A leucine on a loop marks this site on the Mapvirus tail terminator, and several side chains of a 64-residue helical minibinder gather around it. All structures here are predicted, and every binding outcome is computed from them rather than measured.

Target: MKTLLFPRPKLLARTFLKEQLPAFGADMPVEHRNPDPLPERWVRLDTESGPQTLGTLDVFITAYIYNKRDSSQAEEDSGLVRSLMHDAPGVAIPYPGGPADFPWVVRSRHISGPSDLGDEDLPGASMYRVITQWTLHYLKEIST

Starting binder: SREEQEKYVRDFEKEVKEYKKSLEAEVGPEGIEDPSGLSPDELKKHLFYKFMQSLLANMKKLAQ

The predicted pose of the binder on its target:
Amino acid sequence: MKTLLFPRPKLLARTFLKEQLPAFGADMPVEHRNPDPLPERWVRLDTESGPQTLGTLDVFITAYIYNKRDSSQAEEDSGLVRSLMHDAPGVAIPYPGGPADFPWVVRSRHISGPSDLGDEDLPGASMYRVITQWTLHYLKEIST
Amino acid sequence: SREEQEKYVRDFEKEVKEYKKSLEAEVGPEGIEDPSGLSPDELKKHLFYKFMQSLLANMKKLAQ
Repeated sequence: MKTLLFPRPKLLARTFLKEQLPAFGADMPVEHRNPDPLPERWVRLDTESGPQTLGTLDVFITAYIYNKRDSSQAEEDSGLVRSLMHDAPGVAIPYPGGPADFPWVVRSRHISGPSDLGDEDLPGASMYRVITQWTLHYLKEIST
Repeated sequence: SREEQEKYVRDFEKEVKEYKKSLEAEVGPEGIEDPSGLSPDELKKHLFYKFMQSLLANMKKLAQ
């Protein structure tokens, strides 16, 4: 009987965006919590794992795209994040303990957004939400 | 369930076919069969296509 381990979705998504965004002039912090102190623009990530089936894992990746002052920039950044997350299949993403140049994301589906929601805890900032479903390849097998 | 696994395989197989069609539009049918003349970017896409085929085959085996 074989048990499958999967790459950590939050780390994988953070790594992906940190590698892709700079080429578009959008190098910004990508974290699972709001940075302290708050920068001018940033992305916060949340993940929720769904079913594991046939050697793959479905996950929902929620990205919150912020700008402290510039709502047009936040909207533009959110559209870029939407497109990058959608086009992730086949892109090599480094992952600790995994093979080099490996395409961890094997399928991507757009779920929602960009949605202009704002954040009650940051009333002066703009926030857009993008939700993407990724399907991940397993990291390794563990035999029993 | 068995039915859920079969649907998952059919859905992924459709994804592989759509990727092949997009790649074929870019490189032509001969570029699918013989990757030796592809640019580095085209070759990466071809390798991912082959990876998807291998994953689909493994899914079908596991679903048996």

That leucine is target L54, initially touched by binder Q5, M59 and L62. Nearby, binder F48 and F51 lie against target P103 and V106. Each variant changes the binder and is compared with the reference, the best design so far, beginning with the starting binder.

## Positions 11 and 15

Problem: Suppose D11->M and E15->I are introduced. What happens to binding?

Solution: Predicted binding falls sharply. In the reference, E15 rests against target R107 and D11 grazes it; the variant has no reliable placement. Removing two acids near an arginine may be costly, but their effects cannot be separated.

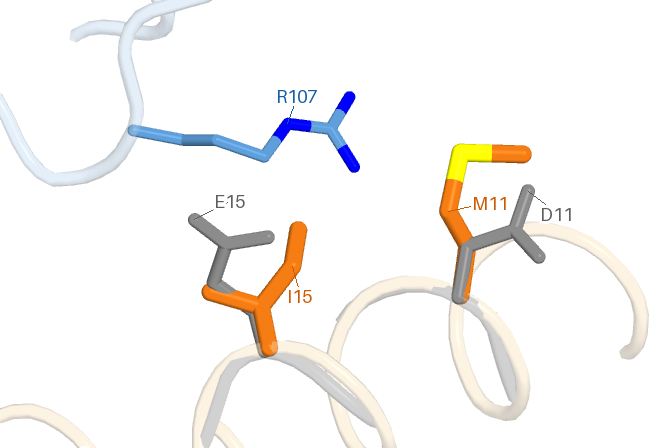
D11->M and E15->I overlaid on the reference pose near R107, with old side chains gray, new ones orange and target residues blue. Each close-up shows one of several predicted models, with close polar atoms joined by dashes; some don't hold up in repeat predictions, and the text doesn't count them.

## Aspartate at 5

Problem: Does the Q5->D variant gain or lose affinity?

Solution: It gains predicted affinity and becomes the reference. This first-helix position still touches target L54, and binder A63 now does too. The shorter side chain may let the helices settle around that leucine.

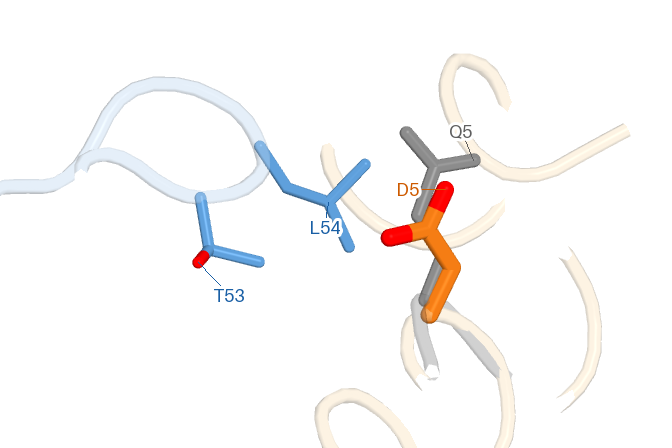
Q5->D beside target T53 and L54.

## Arginine at 61

Problem: Is K61->R favourable or unfavourable for binding?

Solution: Favourable in the model, and it is carried forward. The third-helix lysine has no steady partner, whereas arginine forms a salt bridge with target E141, despite the positive target K2 nearby. Binder N58 also gains a hydrogen bond to target Y138 as other contacts shift. Arginine's reach probably helps anchor this edge.

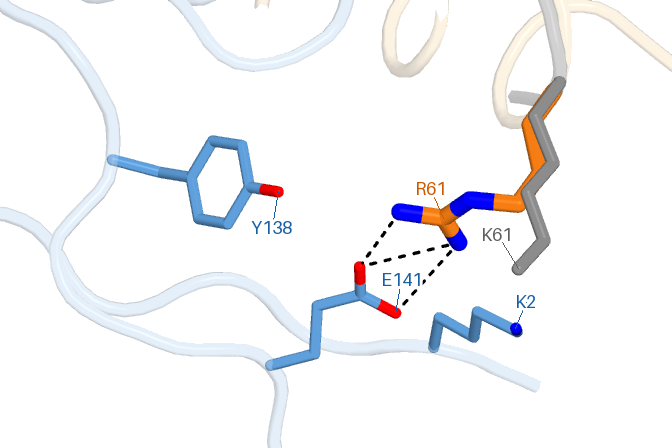
K61->R near target K2, Y138 and E141, with the old binder overlaid on the new pose.

## Positions 8 and 61

Problem: What happens to binding with Y8->E and R61->K?

Solution: Predicted binding drops steeply, and no dependable pose emerges. The changes remove both the bridging arginine and a tyrosine that lies against target T53 and L54 and hydrogen-bonds to T56.

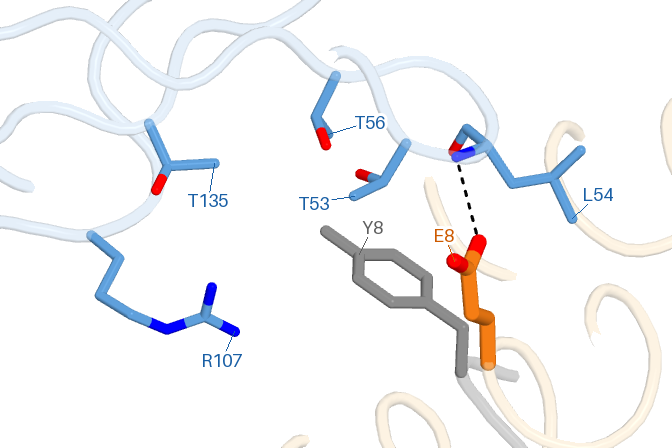
Y8->E among target T53, L54, T56, R107 and T135.

## Glutamate at 8

Problem: Does Y8->E alone gain or lose affinity?

Solution: It loses predicted affinity, though less than the pair does, again suggesting that R61 helps. Glutamate touches target T53 but gives up L54 and the T56 hydrogen bond. Tyrosine's ring and hydroxyl apparently suit this mixed surface better.

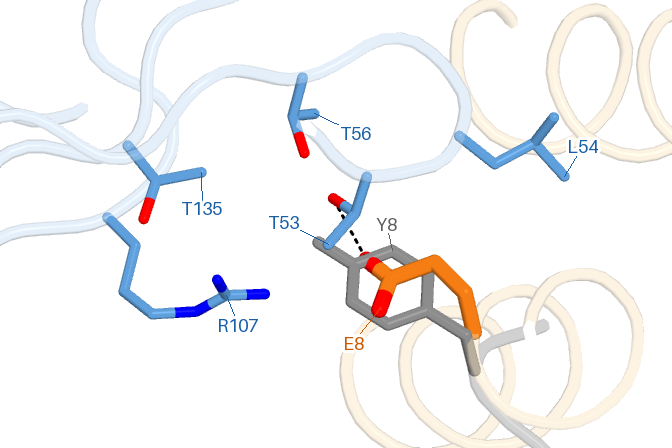
Y8->E near target T53, L54 and T56.

## Positions 51 and 52

Problem: Are F51->H and M52->L together favourable or unfavourable?

Solution: Favourable for predicted binding, and both join the reference. Histidine keeps phenylalanine's contacts with target F102 and P103, gives up V106 and H137, and hydrogen-bonds to the P103 backbone. Leucine reaches target V106, where methionine has no lasting contact. The two seem complementary, but neither is tested alone.

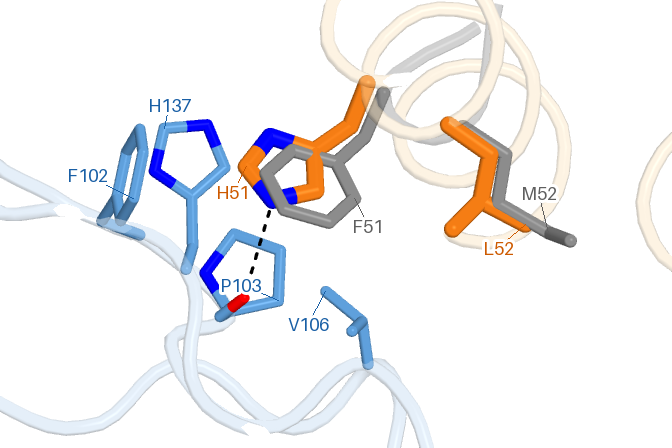
F51->H and M52->L beside target F102, P103, V106 and H137.

## Glutamine at 48

Problem: If F48->Q goes in, what happens to binding?

Solution: Computed binding decreases greatly. Phenylalanine covers target P89, G90, P103 and V106; glutamine keeps only G90, and binder H51 loses its hydrogen bond. This nonpolar patch seems to need a broad hydrophobic side chain.

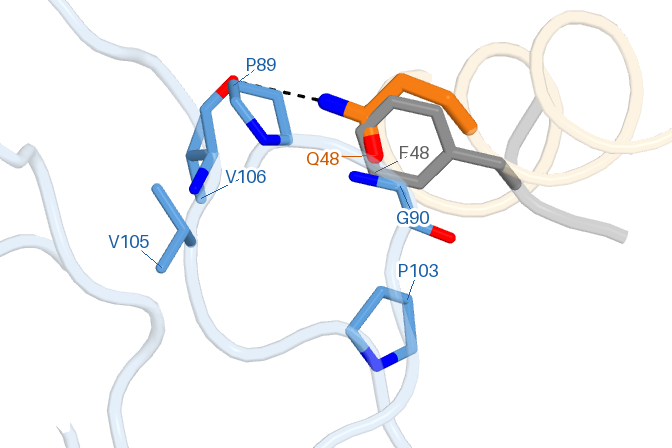
F48->Q among target P89, G90, P103 and V106.

## Arginine at 58

Problem: Does the N58->R variant gain or lose affinity?

Solution: It loses much predicted affinity. Arginine still touches target Y138 but lacks asparagine's hydrogen bond to it. It bridges to target E141 while binder R61 loses that bridge, so the arginines probably compete for one partner.

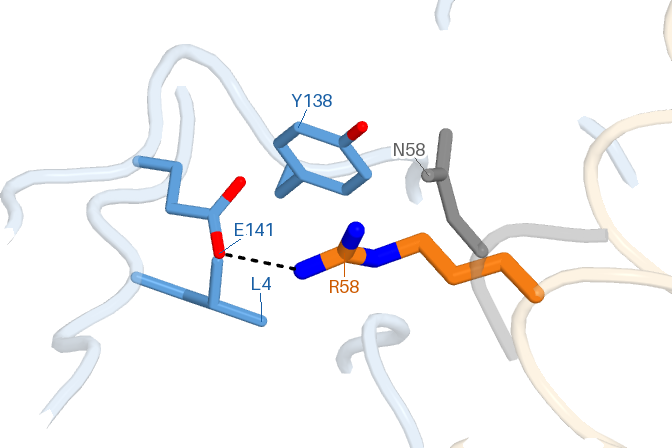
N58->R near target L4, Y138 and E141.

## Asparagine at 55

Problem: Is L55->N favourable or unfavourable?

Solution: Strongly unfavourable in the prediction. Leucine sits centrally against target V106, H137 and Y138, while the variant cannot be placed with confidence. A small polar amide is probably a poor substitute for that packing.

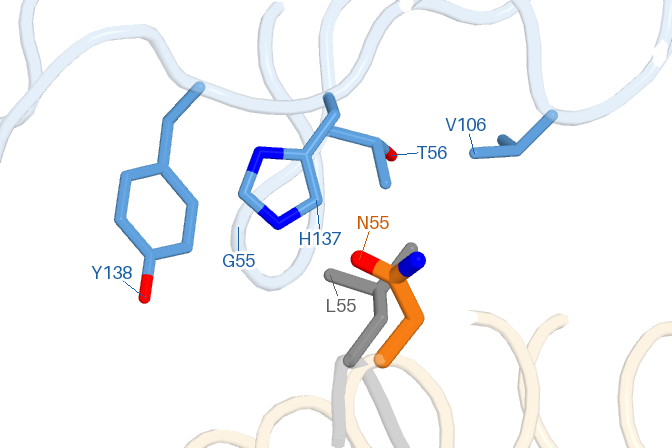
L55->N near target V106, H137 and Y138.

## Histidine at 55

Problem: What happens to binding after L55->H?

Solution: Modelled binding falls a long way. Histidine touches target T56 and H137 but misses V106 and Y138, and binder L52 also leaves V106. A flat, polar ring seems to fit poorly here.

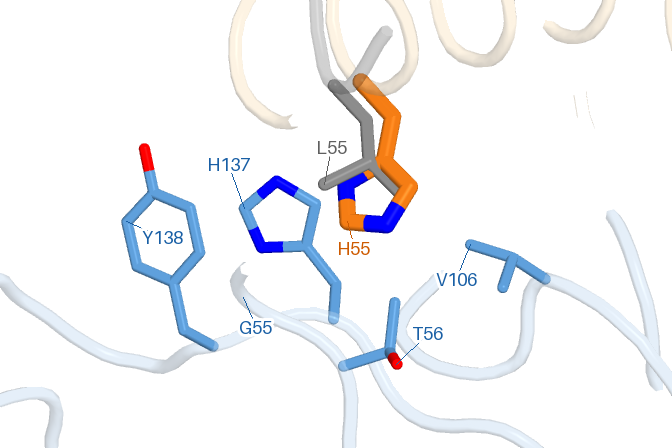
L55->H among target T56, V106, H137 and Y138.

## Arginine at 63

Problem: Does A63->R gain or lose affinity?

Solution: Predicted affinity drops heavily, with no trustworthy pose. Alanine, near the binder's end, rests on target L54, where a long charged side chain may be hard to accommodate.

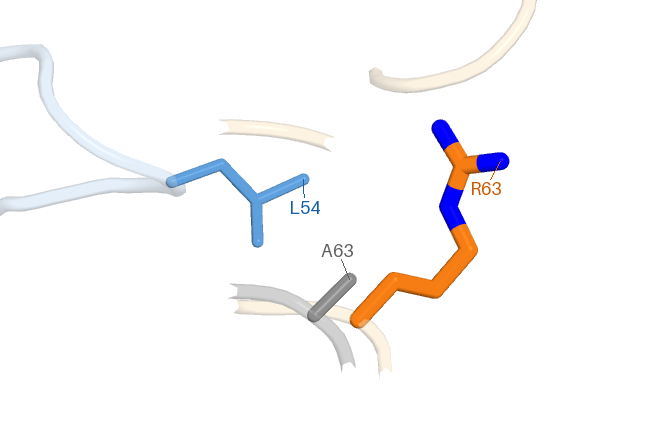
A63->R beside target L54.

## Positions 48 and 58

Problem: Are F48->H and N58->E together favourable or unfavourable?

Solution: Very unfavourable for computed binding. Histidine keeps target P89 and G90 but loses P103 and V106. Glutamate gives up target Y138 and brings a negative charge near E141. Either change could be responsible.

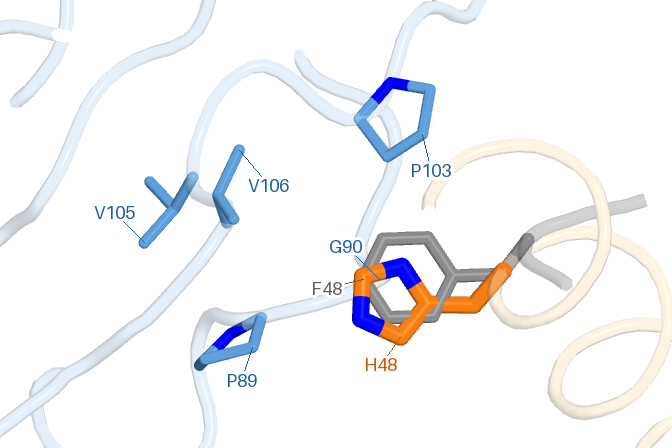
F48->H among target P89, G90, P103 and V106.

## Glutamine at 12

Problem: Suppose F12->Q is introduced. What happens to binding?

Solution: Predicted binding decreases sharply, and the pose becomes uncertain. F12 only brushes target R107, so its contacts do not explain this. It may support the binder's own fold.

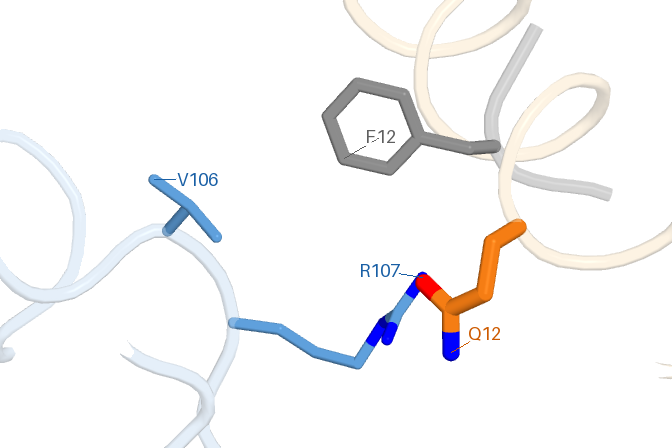
F12->Q overlaid on the reference pose near target V106 and R107.

## Tyrosine at 61

Problem: Does the R61->Y variant gain or lose affinity?

Solution: The predicted loss is large. Tyrosine hydrogen-bonds to target K2 but cannot replace the salt bridge to E141, and binder L55 and N58 lose interactions with target Y138. Relieving the like-charge encounter with K2 apparently does not compensate.

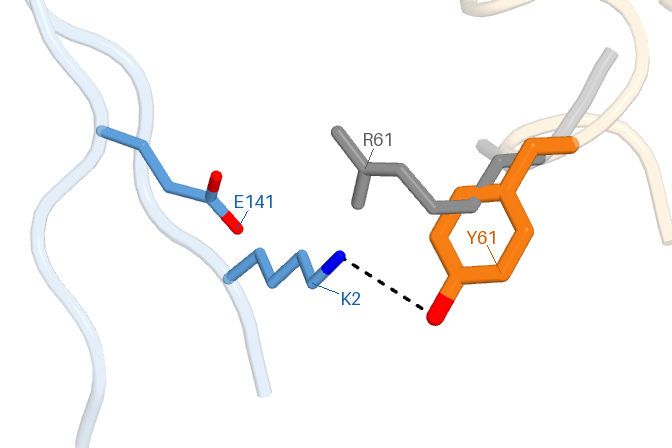
R61->Y near target K2 and E141.

## Tyrosine at 63

Problem: Is A63->Y favourable or unfavourable?

Solution: Unfavourable in the model, though less so than arginine. Tyrosine touches target L54 just as alanine does, so the contacts leave the loss unexplained; bulk may be the cause.

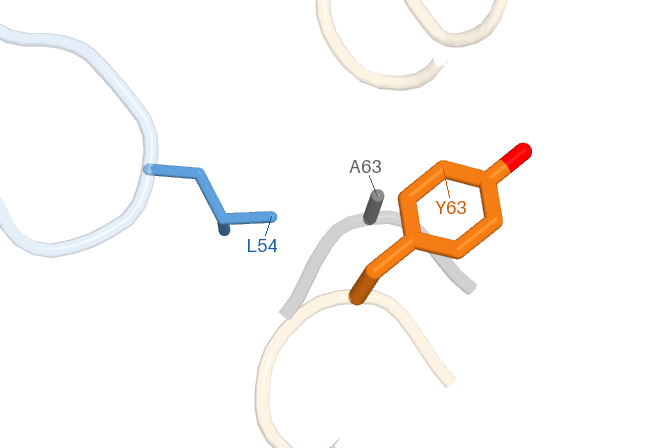
A63->Y beside target L54.

## Positions 12 and 63

Problem: What happens to binding with F12->H and A63->G?

Solution: Predicted binding falls steeply, leaving no reliable pose. Glycine removes the methyl group facing target L54 and may loosen the helix, while histidine makes position 12 more polar. Their shares are unknown.

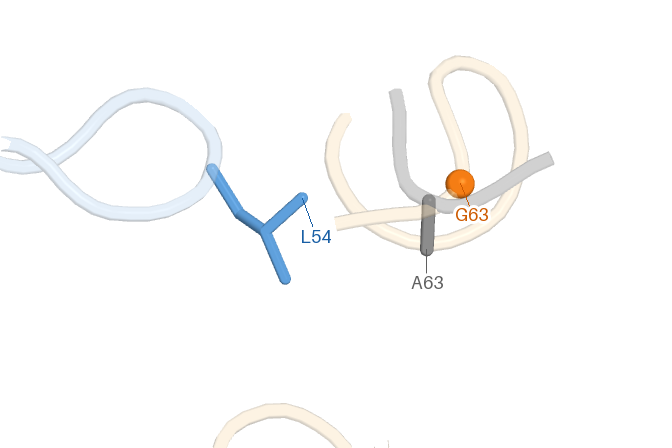
A63->G overlaid on the reference pose beside target L54.

## Isoleucine at 55

Problem: Does L55->I gain or lose affinity?

Solution: It loses a great deal of predicted affinity. Isoleucine keeps target V106 and H137 but misses Y138, and binder N58 loses its hydrogen bond there. Since even an isomer of leucine fares badly, shape seems to matter alongside hydrophobicity.

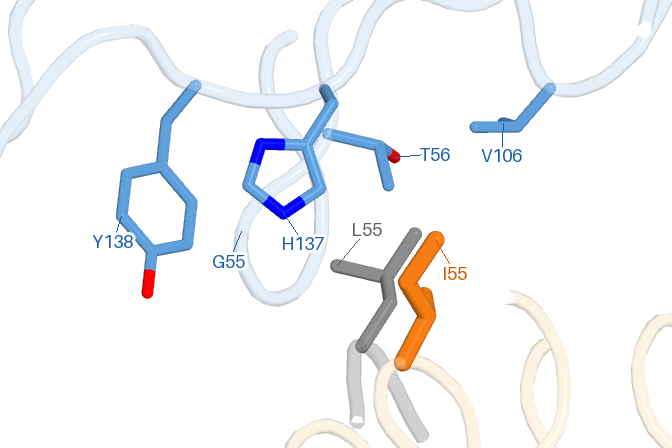
L55->I among target V106, H137 and Y138.

## Glutamine at 62

Problem: Is L62->Q favourable or unfavourable?

Solution: Strongly unfavourable for predicted binding. Leucine lies against target K2 and L54; glutamine keeps only L54, and binder H51, L52 and L55 each lose an interaction. Nonpolar packing here may steady the whole third helix.

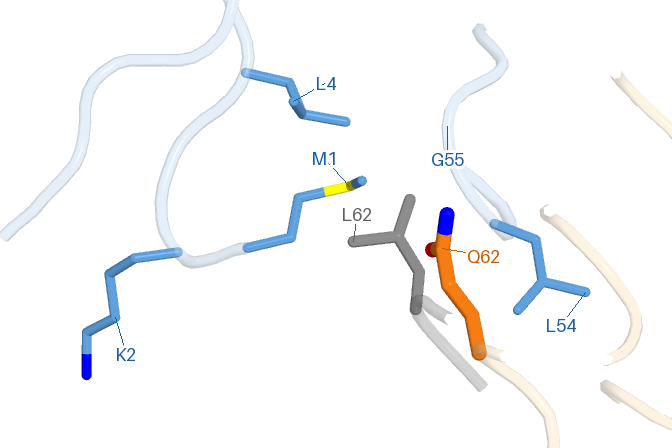
L62->Q near target K2, L4 and L54.

## The resulting design

The best design carries Q5->D, F51->H, M52->L and K61->R. Its predicted binding is far better than the starting binder's, and its interface is modelled with confidence.

Final binder: SREEDEKYVRDFEKEVKEYKKSLEAEVGPEGIEDPSGLSPDELKKHLFYKHLQSLLANMKRLAQ

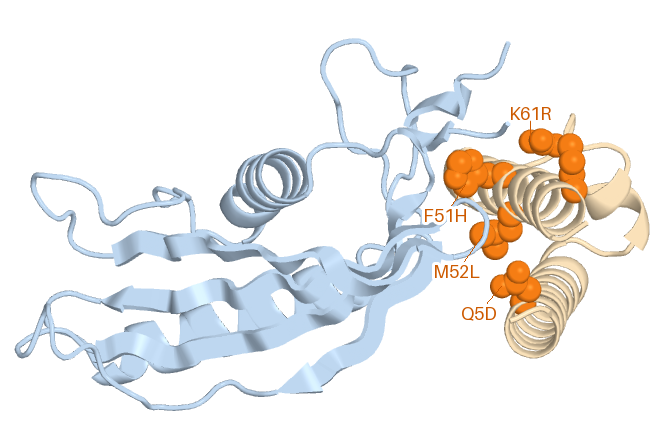
The final complex, with the target pale blue, the binder pale orange and side chains that differ from the start as orange spheres.

## What the target wants

The predictions favour hydrophobic packing along the binder's third helix: phenylalanine at 48 over target P89, G90, P103 and V106, and leucine specifically at 55 against V106, H137 and Y138. Binder H51 and L52 are favoured as a pair beside them. Around target L54, the preferred arrangement has a short D5, an aromatic Y8, a nonpolar L62 and a small A63, with M59 also in contact.

Polar partners complete the modelled interface: binder Y8 with target T56, N58 with Y138, R61 with E141, and E15 with R107. The predictions argue against polar replacements at binder positions 12, 48, 55 and 62, bulk at 63, and a second arginine competing for target E141.